# Substitutions in an antibody Fv directed at AriR

The target is the two-component-system connector protein AriR from Gammaproteobacteria.

Target sequence: MMVKMMNTAITQQPDIYSALPDHVLSDYFRHAGDALAEEAMVLGAAIRHILIKGEHINNKNIILSLIQTLEVTDDIVHADVIRKTLEIVVGHTIDDI

Starting Fv, numbered sequentially along each chain: VH: QVQLQESGPGLVKPSETLSLTCTVSGFSITSGLLHWVRQAPGKGLEWLGVIYGKVSLSYNTPFTSRLTISVDTSKNQFSLKLSSVTAADTAVYYCARSELLSIDHWGQGTLVTVSS VL: EIVLTQSPDFQSVTPKEKVTITCRASQSVDNYLHWYQQKPDQSPKLLIKKASKLLSGIPSRFSGSGSGTDFTLTINSLEAEDAATYYCQQFDGDPGTFGQGTKLEIK

Every structure and outcome described here is a computed prediction, and none rests on measurement.

## Trial 1: Tryptophan in place of H:Tyr52

The starting Fv is the first template, the running best against which a variant is judged. Tryptophan replaces H:Tyr52, a CDR-H2 residue lying against the target's Ile67, Leu86 and Val90 (H: and L: mark the heavy and light chains; target residues carry no prefix). For this variant, predicted binding deteriorates sharply. No reliable complex emerges, perhaps because the indole is too large for this hydrophobic patch.

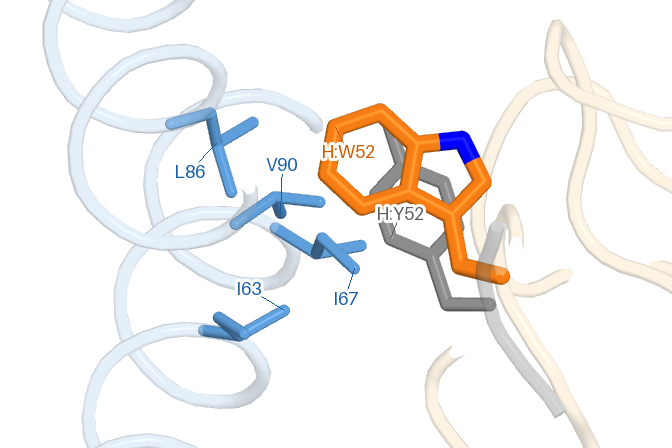
Tryptophan (orange) in place of H:Tyr52 (gray), with target residues Ile63, Ile67, Leu86 and Val90 (blue). Here and below, any dashes link polar atoms that lie close in one sampled model; the text follows the consensus of the predictions, so the two can differ.

## Trial 2: Tyrosine in place of L:Lys50

Tyrosine replaces L:Lys50 of CDR-L2, which rests against Glu71 and hydrogen-bonds to its backbone. In the model, the variant looks like a worse binder than the template. Its placement is uncertain, but losing a flexible, positive side chain beside a glutamate is a plausible cause.

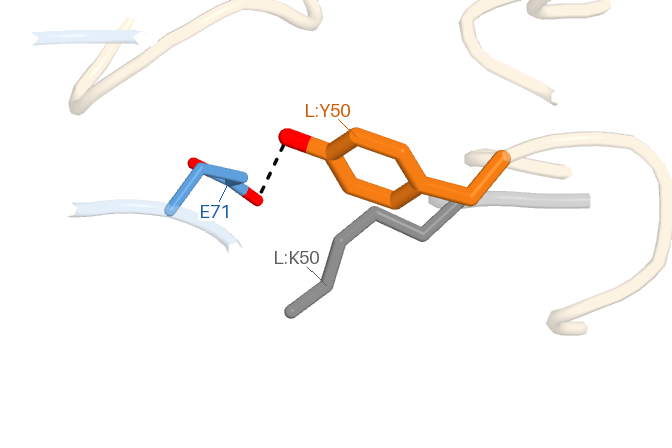
Tyrosine in place of L:Lys50, with Glu71.

## Trial 3: Tyrosine in place of H:Leu57

H:Leu57, which contacts Lys60 and Ile63 from CDR-H2, becomes tyrosine. As far as predicted binding goes, the substitution is highly detrimental. The Fv finds no dependable orientation, and the long aromatic side chain may crowd the target helix.

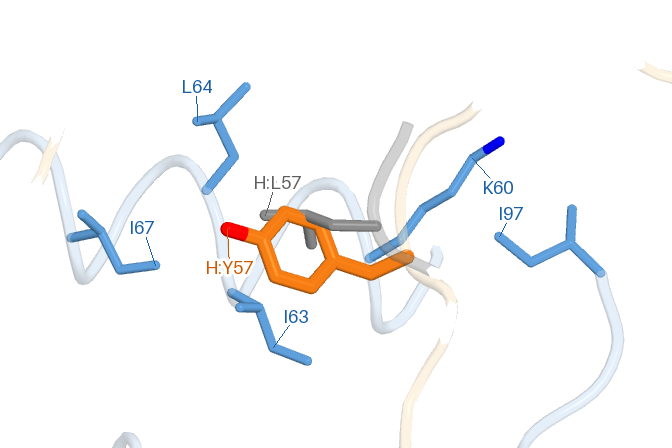
Tyrosine in place of H:Leu57, with Lys60, Ile63 and Leu64.

## Trial 4: Histidine in place of H:Leu101

In CDR-H3, histidine replaces H:Leu101, which sits against Ile67, Gln68 and Glu71. The substitution is predicted to weaken binding greatly. New contacts cannot be assigned, but a polar ring probably matches Ile67 less well than leucine does.

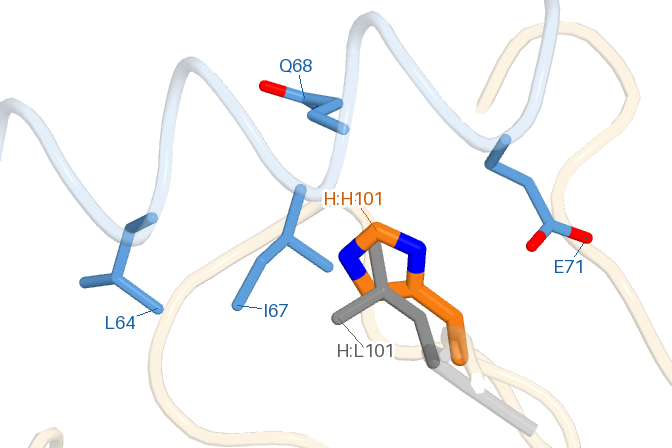
Histidine in place of H:Leu101, with Ile67, Gln68 and Glu71.

## Trial 5: Asparagine in place of H:Leu100

The neighbouring H:Leu100, which covers Ile67, Leu70 and Glu71, becomes asparagine. For this variant, computed binding deteriorates severely, and the bound geometry is unresolved. Asparagine is close to leucine in size, so the likely cost is a polar amide facing hydrophobic side chains.

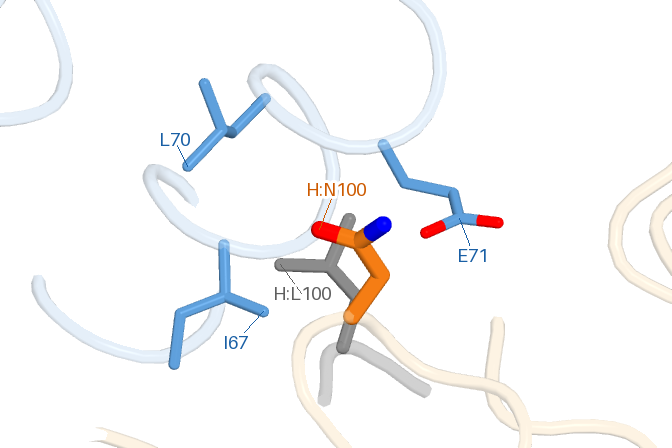
Asparagine in place of H:Leu100, with Ile67, Leu70 and Glu71.

## Trial 6: Valine in place of H:Tyr52 and threonine in place of H:Lys54

Valine replaces H:Tyr52, the ring against Ile67, Leu86 and Val90, and threonine replaces H:Lys54, which has no consistent target contact. The modelled variant looks like a worse binder than the template. H:Val52 reaches only Val90, H:Thr54 grazes Asp95, and L:Phe91 loses its contact with Leu64. Reduced hydrophobic coverage may be responsible, although the two substitutions cannot be separated.

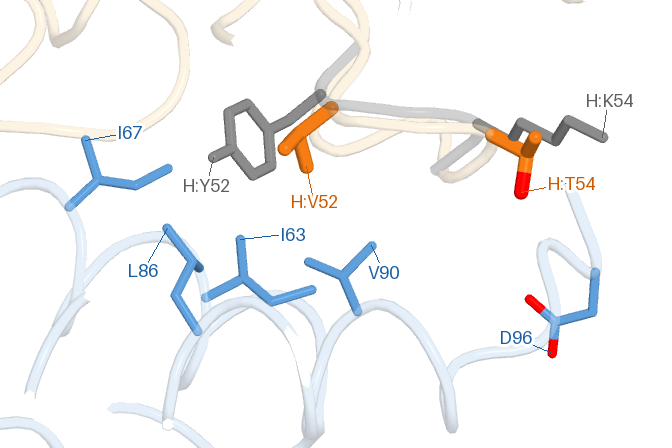
Valine in place of H:Tyr52 and threonine in place of H:Lys54, with Ile67, Leu86, Val90 and Asp96.

## Trial 7: Phenylalanine in place of H:Tyr52 and histidine in place of H:Leu101

Phenylalanine removes the hydroxyl from H:Tyr52, beside Ile67, Leu86 and Val90, while histidine replaces H:Leu101, beside Ile67, Gln68 and Glu71. For predicted binding, the pair is highly detrimental and yields no trustworthy complex. The histidine alone causes a large decline in trial 4, so the phenylalanine's effect remains unknown.

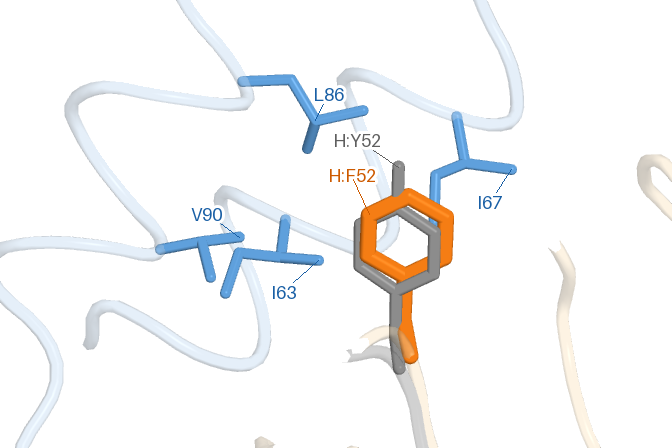
Phenylalanine in place of H:Tyr52, with Ile67, Leu86 and Val90.

## Trial 8: Proline in place of H:Ser102

Proline replaces H:Ser102, a CDR-H3 residue without a stable partner on the target. The substitution is predicted to leave binding about the same, and the template is retained. Proline only brushes Glu71, which suggests that this peripheral position tolerates the ring without profiting from it.

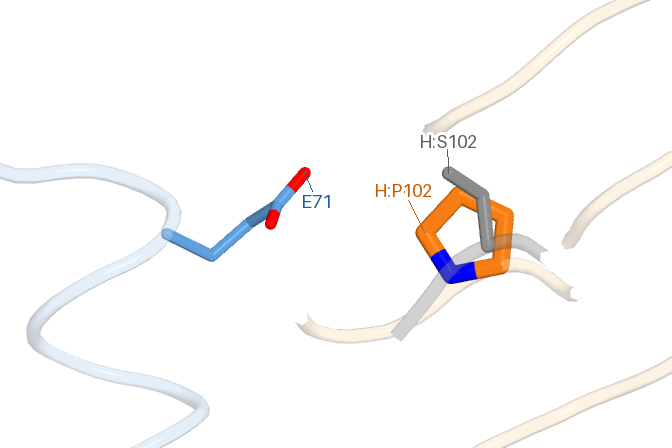
Proline in place of H:Ser102, with Glu71.

## Trial 9: Tyrosine in place of H:Leu101

Tyrosine now replaces H:Leu101, the leucine against Ile67, Gln68 and Glu71. For this variant, binding is expected to deteriorate sharply, and no clear binding mode appears. Together with the histidine result, this suggests that flat rings with polar groups fit the site poorly.

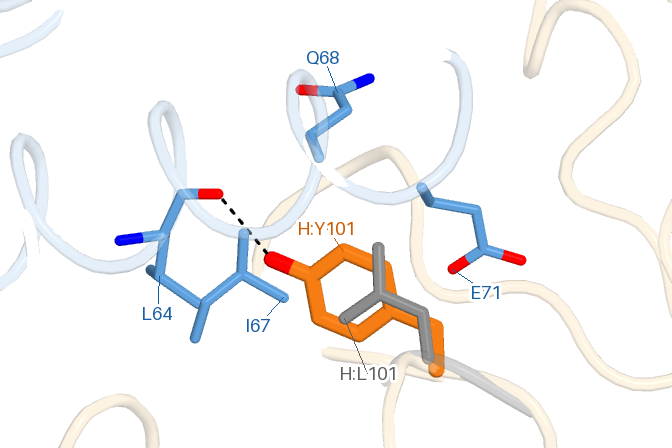
Tyrosine in place of H:Leu101, with Ile67, Gln68 and Glu71.

## Trial 10: Histidine in place of H:Leu100 and glycine in place of L:Phe91

Histidine replaces H:Leu100, which contacts Ile67, Leu70 and Glu71. Glycine replaces L:Phe91 of CDR-L3, whose ring meets Leu64 and whose backbone hydrogen-bonds to Gln68. Computationally, the variant looks like a far worse binder than the template, and it cannot be placed reliably. Both substitutions remove nonpolar surface, so either or both may contribute.

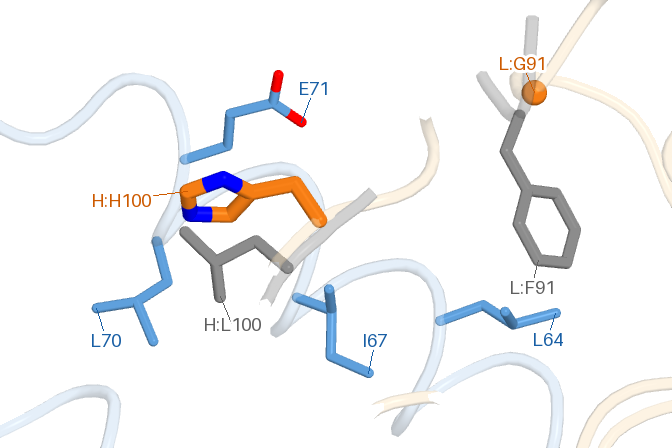
Histidine in place of H:Leu100 and glycine in place of L:Phe91, with Leu64, Ile67, Leu70 and Glu71.

## Trial 11: Tyrosine in place of H:Leu33

H:Leu33, which touches Ile67 from CDR-H1, becomes tyrosine. As far as modelled binding goes, the substitution is strongly detrimental, leaving the complex poorly defined. H:Tyr52, H:Leu100 and H:Leu101 also converge on Ile67, so there may be no room for a larger side chain.

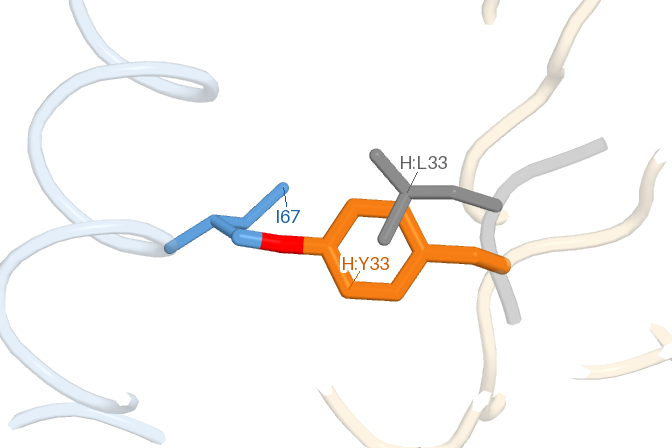
Tyrosine in place of H:Leu33, with Ile67.

## Trial 12: Isoleucine in place of H:Leu57 and histidine in place of L:Tyr32

Isoleucine replaces H:Leu57, next to Lys60 and Ile63. Histidine replaces L:Tyr32 of CDR-L1, which lies against Val72 and hydrogen-bonds to the Gln68 backbone. The pair is predicted to strengthen binding, and both substitutions enter the template. H:Ile57 contacts Ile63 and Leu64, while L:His32 keeps Val72 but lacks the hydrogen bond. Exchanging Lys60 for the more hydrophobic Leu64 may help, but neither substitution is tested alone.

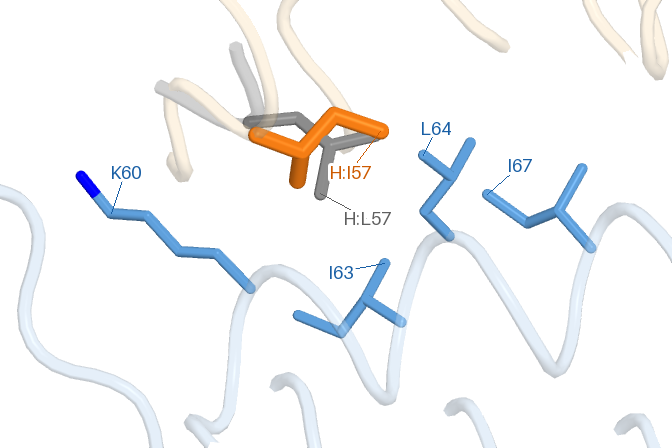
Isoleucine in place of H:Leu57, with Lys60, Ile63 and Leu64.

## Trial 13: Methionine in place of H:Leu100

On the new template, methionine replaces H:Leu100, which faces Ile67, Leu70 and Glu71. For this variant, predicted binding deteriorates greatly, and no convincing arrangement is found. Methionine is also hydrophobic, so leucine's compact, branched shape seems to matter as well.

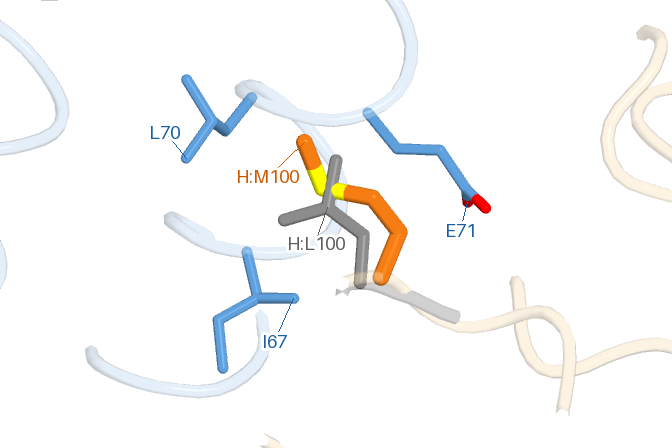
Methionine in place of H:Leu100, with Ile67, Leu70 and Glu71.

## Trial 14: Histidine in place of H:Leu100

Histidine, this time alone, replaces the same leucine against Ile67, Leu70 and Glu71. In the prediction, the variant looks like a much worse binder than the template. Its contacts are indeterminate, but the ring probably suits the site in neither shape nor polarity, even with L:Phe91 intact.

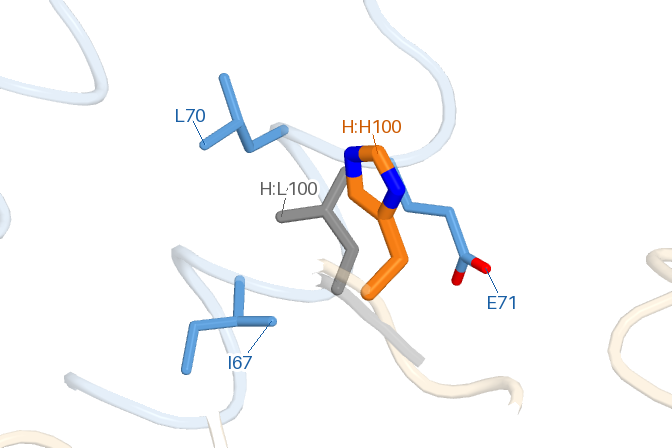
Histidine in place of H:Leu100, with Ile67, Leu70 and Glu71.

## Trial 15: Isoleucine in place of H:Val55

H:Val55, which meets Lys60 and Thr93 from CDR-H2, becomes isoleucine. As far as predicted binding goes, the substitution is beneficial, and it is carried forward. H:Ile55 keeps those partners and also reaches Val90. Nearby, H:Ile51 gains contact with Ile97 and H:Lys54 forms backbone-to-backbone hydrogen bonds with Asp96 and Ile97, although H:Tyr52 loses packing against Ile63 and Leu86. The extra carbon may fill a gap and help CDR-H2 settle along the target's terminal loop.

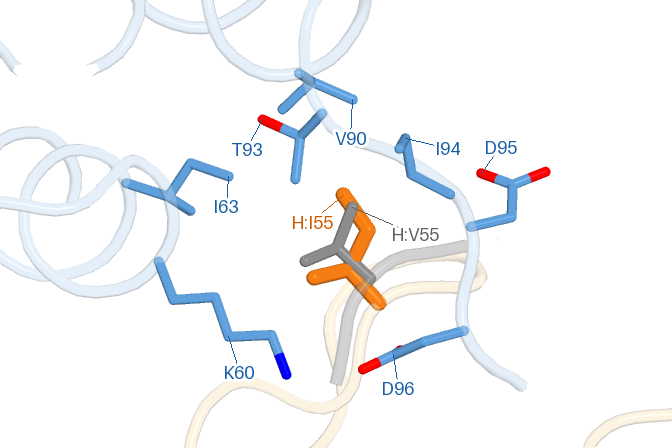
Isoleucine in place of H:Val55, with Lys60, Val90, Thr93 and Asp96.

## Trial 16: Glycine in place of L:Asp92

Glycine replaces L:Asp92 of CDR-L3, which hydrogen-bonds through its backbone to Lys53 and Gln68. The substitution is predicted to strengthen binding and joins the template. The backbone bonds persist, L:His32 gains contact with Glu71 and a hydrogen bond to the Gln68 backbone, and the H:Ile57 contact with Leu64 reappears. Glycine's flexibility, or the removal of a charged side chain, may let the surrounding loops sit closer.

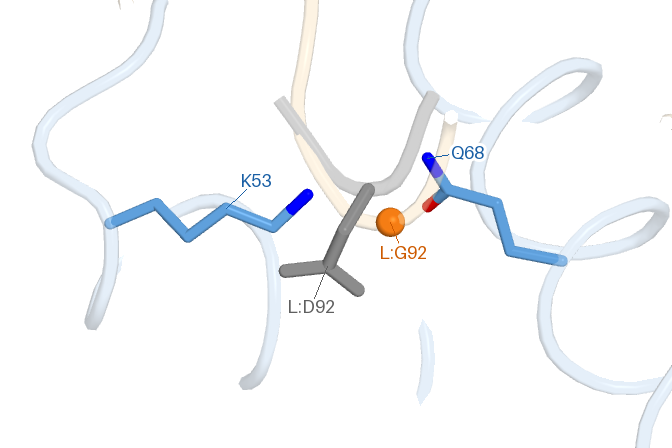
Glycine in place of L:Asp92, with Lys53 and Gln68.

## Trial 17: Isoleucine in place of H:Tyr52 and phenylalanine in place of H:Ser56

Isoleucine replaces H:Tyr52, which in this template touches Leu86 and Val90. Phenylalanine replaces H:Ser56, whose side chain and backbone hydrogen-bond to Lys60 and Asp96. For this variant, predicted binding deteriorates sharply. H:Ile52 merely skims Ile63, and H:Phe56 lies against Lys60 and Ile63 without the serine's hydrogen bonds. H:Ile51 and H:Lys54 release Ile97, and H:Ile57 loses Leu64. CDR-H2 appears to be displaced, though the responsibility of each substitution is unclear.

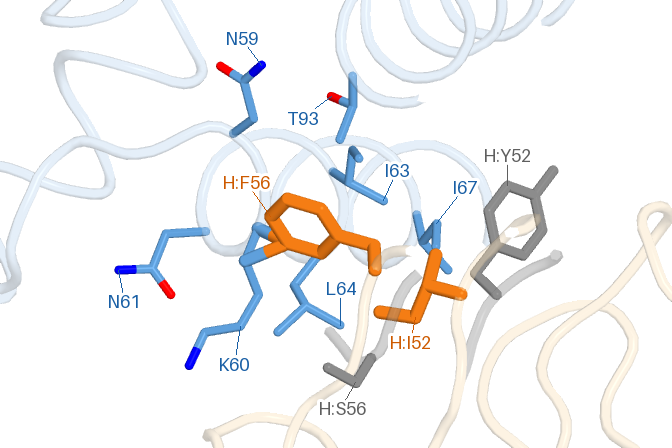
Isoleucine in place of H:Tyr52 and phenylalanine in place of H:Ser56, with Lys60, Ile63, Leu64 and Ile67.

## The final design

The best design is the trial 16 variant, which carries H:Ile55, H:Ile57, L:His32 and L:Gly92. It is predicted to bind far better than the starting Fv, with a confidently modelled interface.

Final Fv: VH: QVQLQESGPGLVKPSETLSLTCTVSGFSITSGLLHWVRQAPGKGLEWLGVIYGKISISYNTPFTSRLTISVDTSKNQFSLKLSSVTAADTAVYYCARSELLSIDHWGQGTLVTVSS VL: EIVLTQSPDFQSVTPKEKVTITCRASQSVDNHLHWYQQKPDQSPKLLIKKASKLLSGIPSRFSGSGSGTDFTLTINSLEAEDAATYYCQQFGGDPGTFGQGTKLEIK

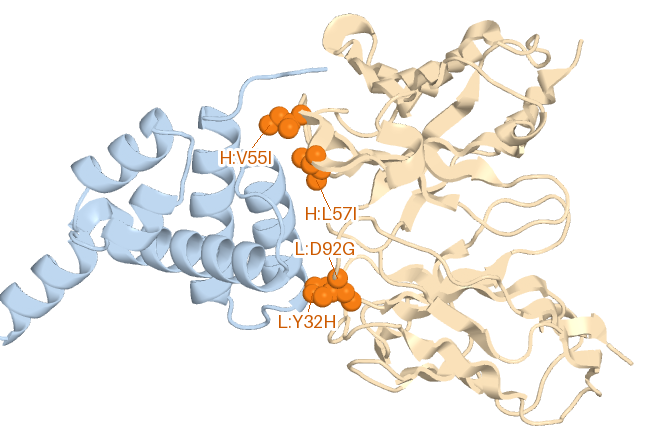
The final complex, with the target pale blue, the binder pale orange and side chains that differ from the start as orange spheres.

## What AriR wants from a binder

The predictions favor leucines at H:33, H:100 and H:101, clustered around Ile67 on the target helix. Every replacement tried there fares far worse, including methionine at H:100. Beside this core, the favored design keeps H:Tyr52 against Leu86 and Val90, and L:Phe91 against Leu64.

In CDR-H2, they favor modest aliphatic adjustments: isoleucine at H:55 to reach Val90, and isoleucine at H:57, tested only together with L:His32. The small, polar H:Ser56 and the H:Lys54 backbone link this loop to the target's terminal residues. On the light chain, lysine is preferred to tyrosine at L:50 beside Glu71, and glycine to aspartate at L:92, where the backbone makes the contacts.

The predictions argue against polar side chains in the leucine core, tyrosine at H:33, H:57 or H:101, and tryptophan at H:52. A close fit of branched hydrophobic side chains appears to serve this surface better than added aromatic bulk.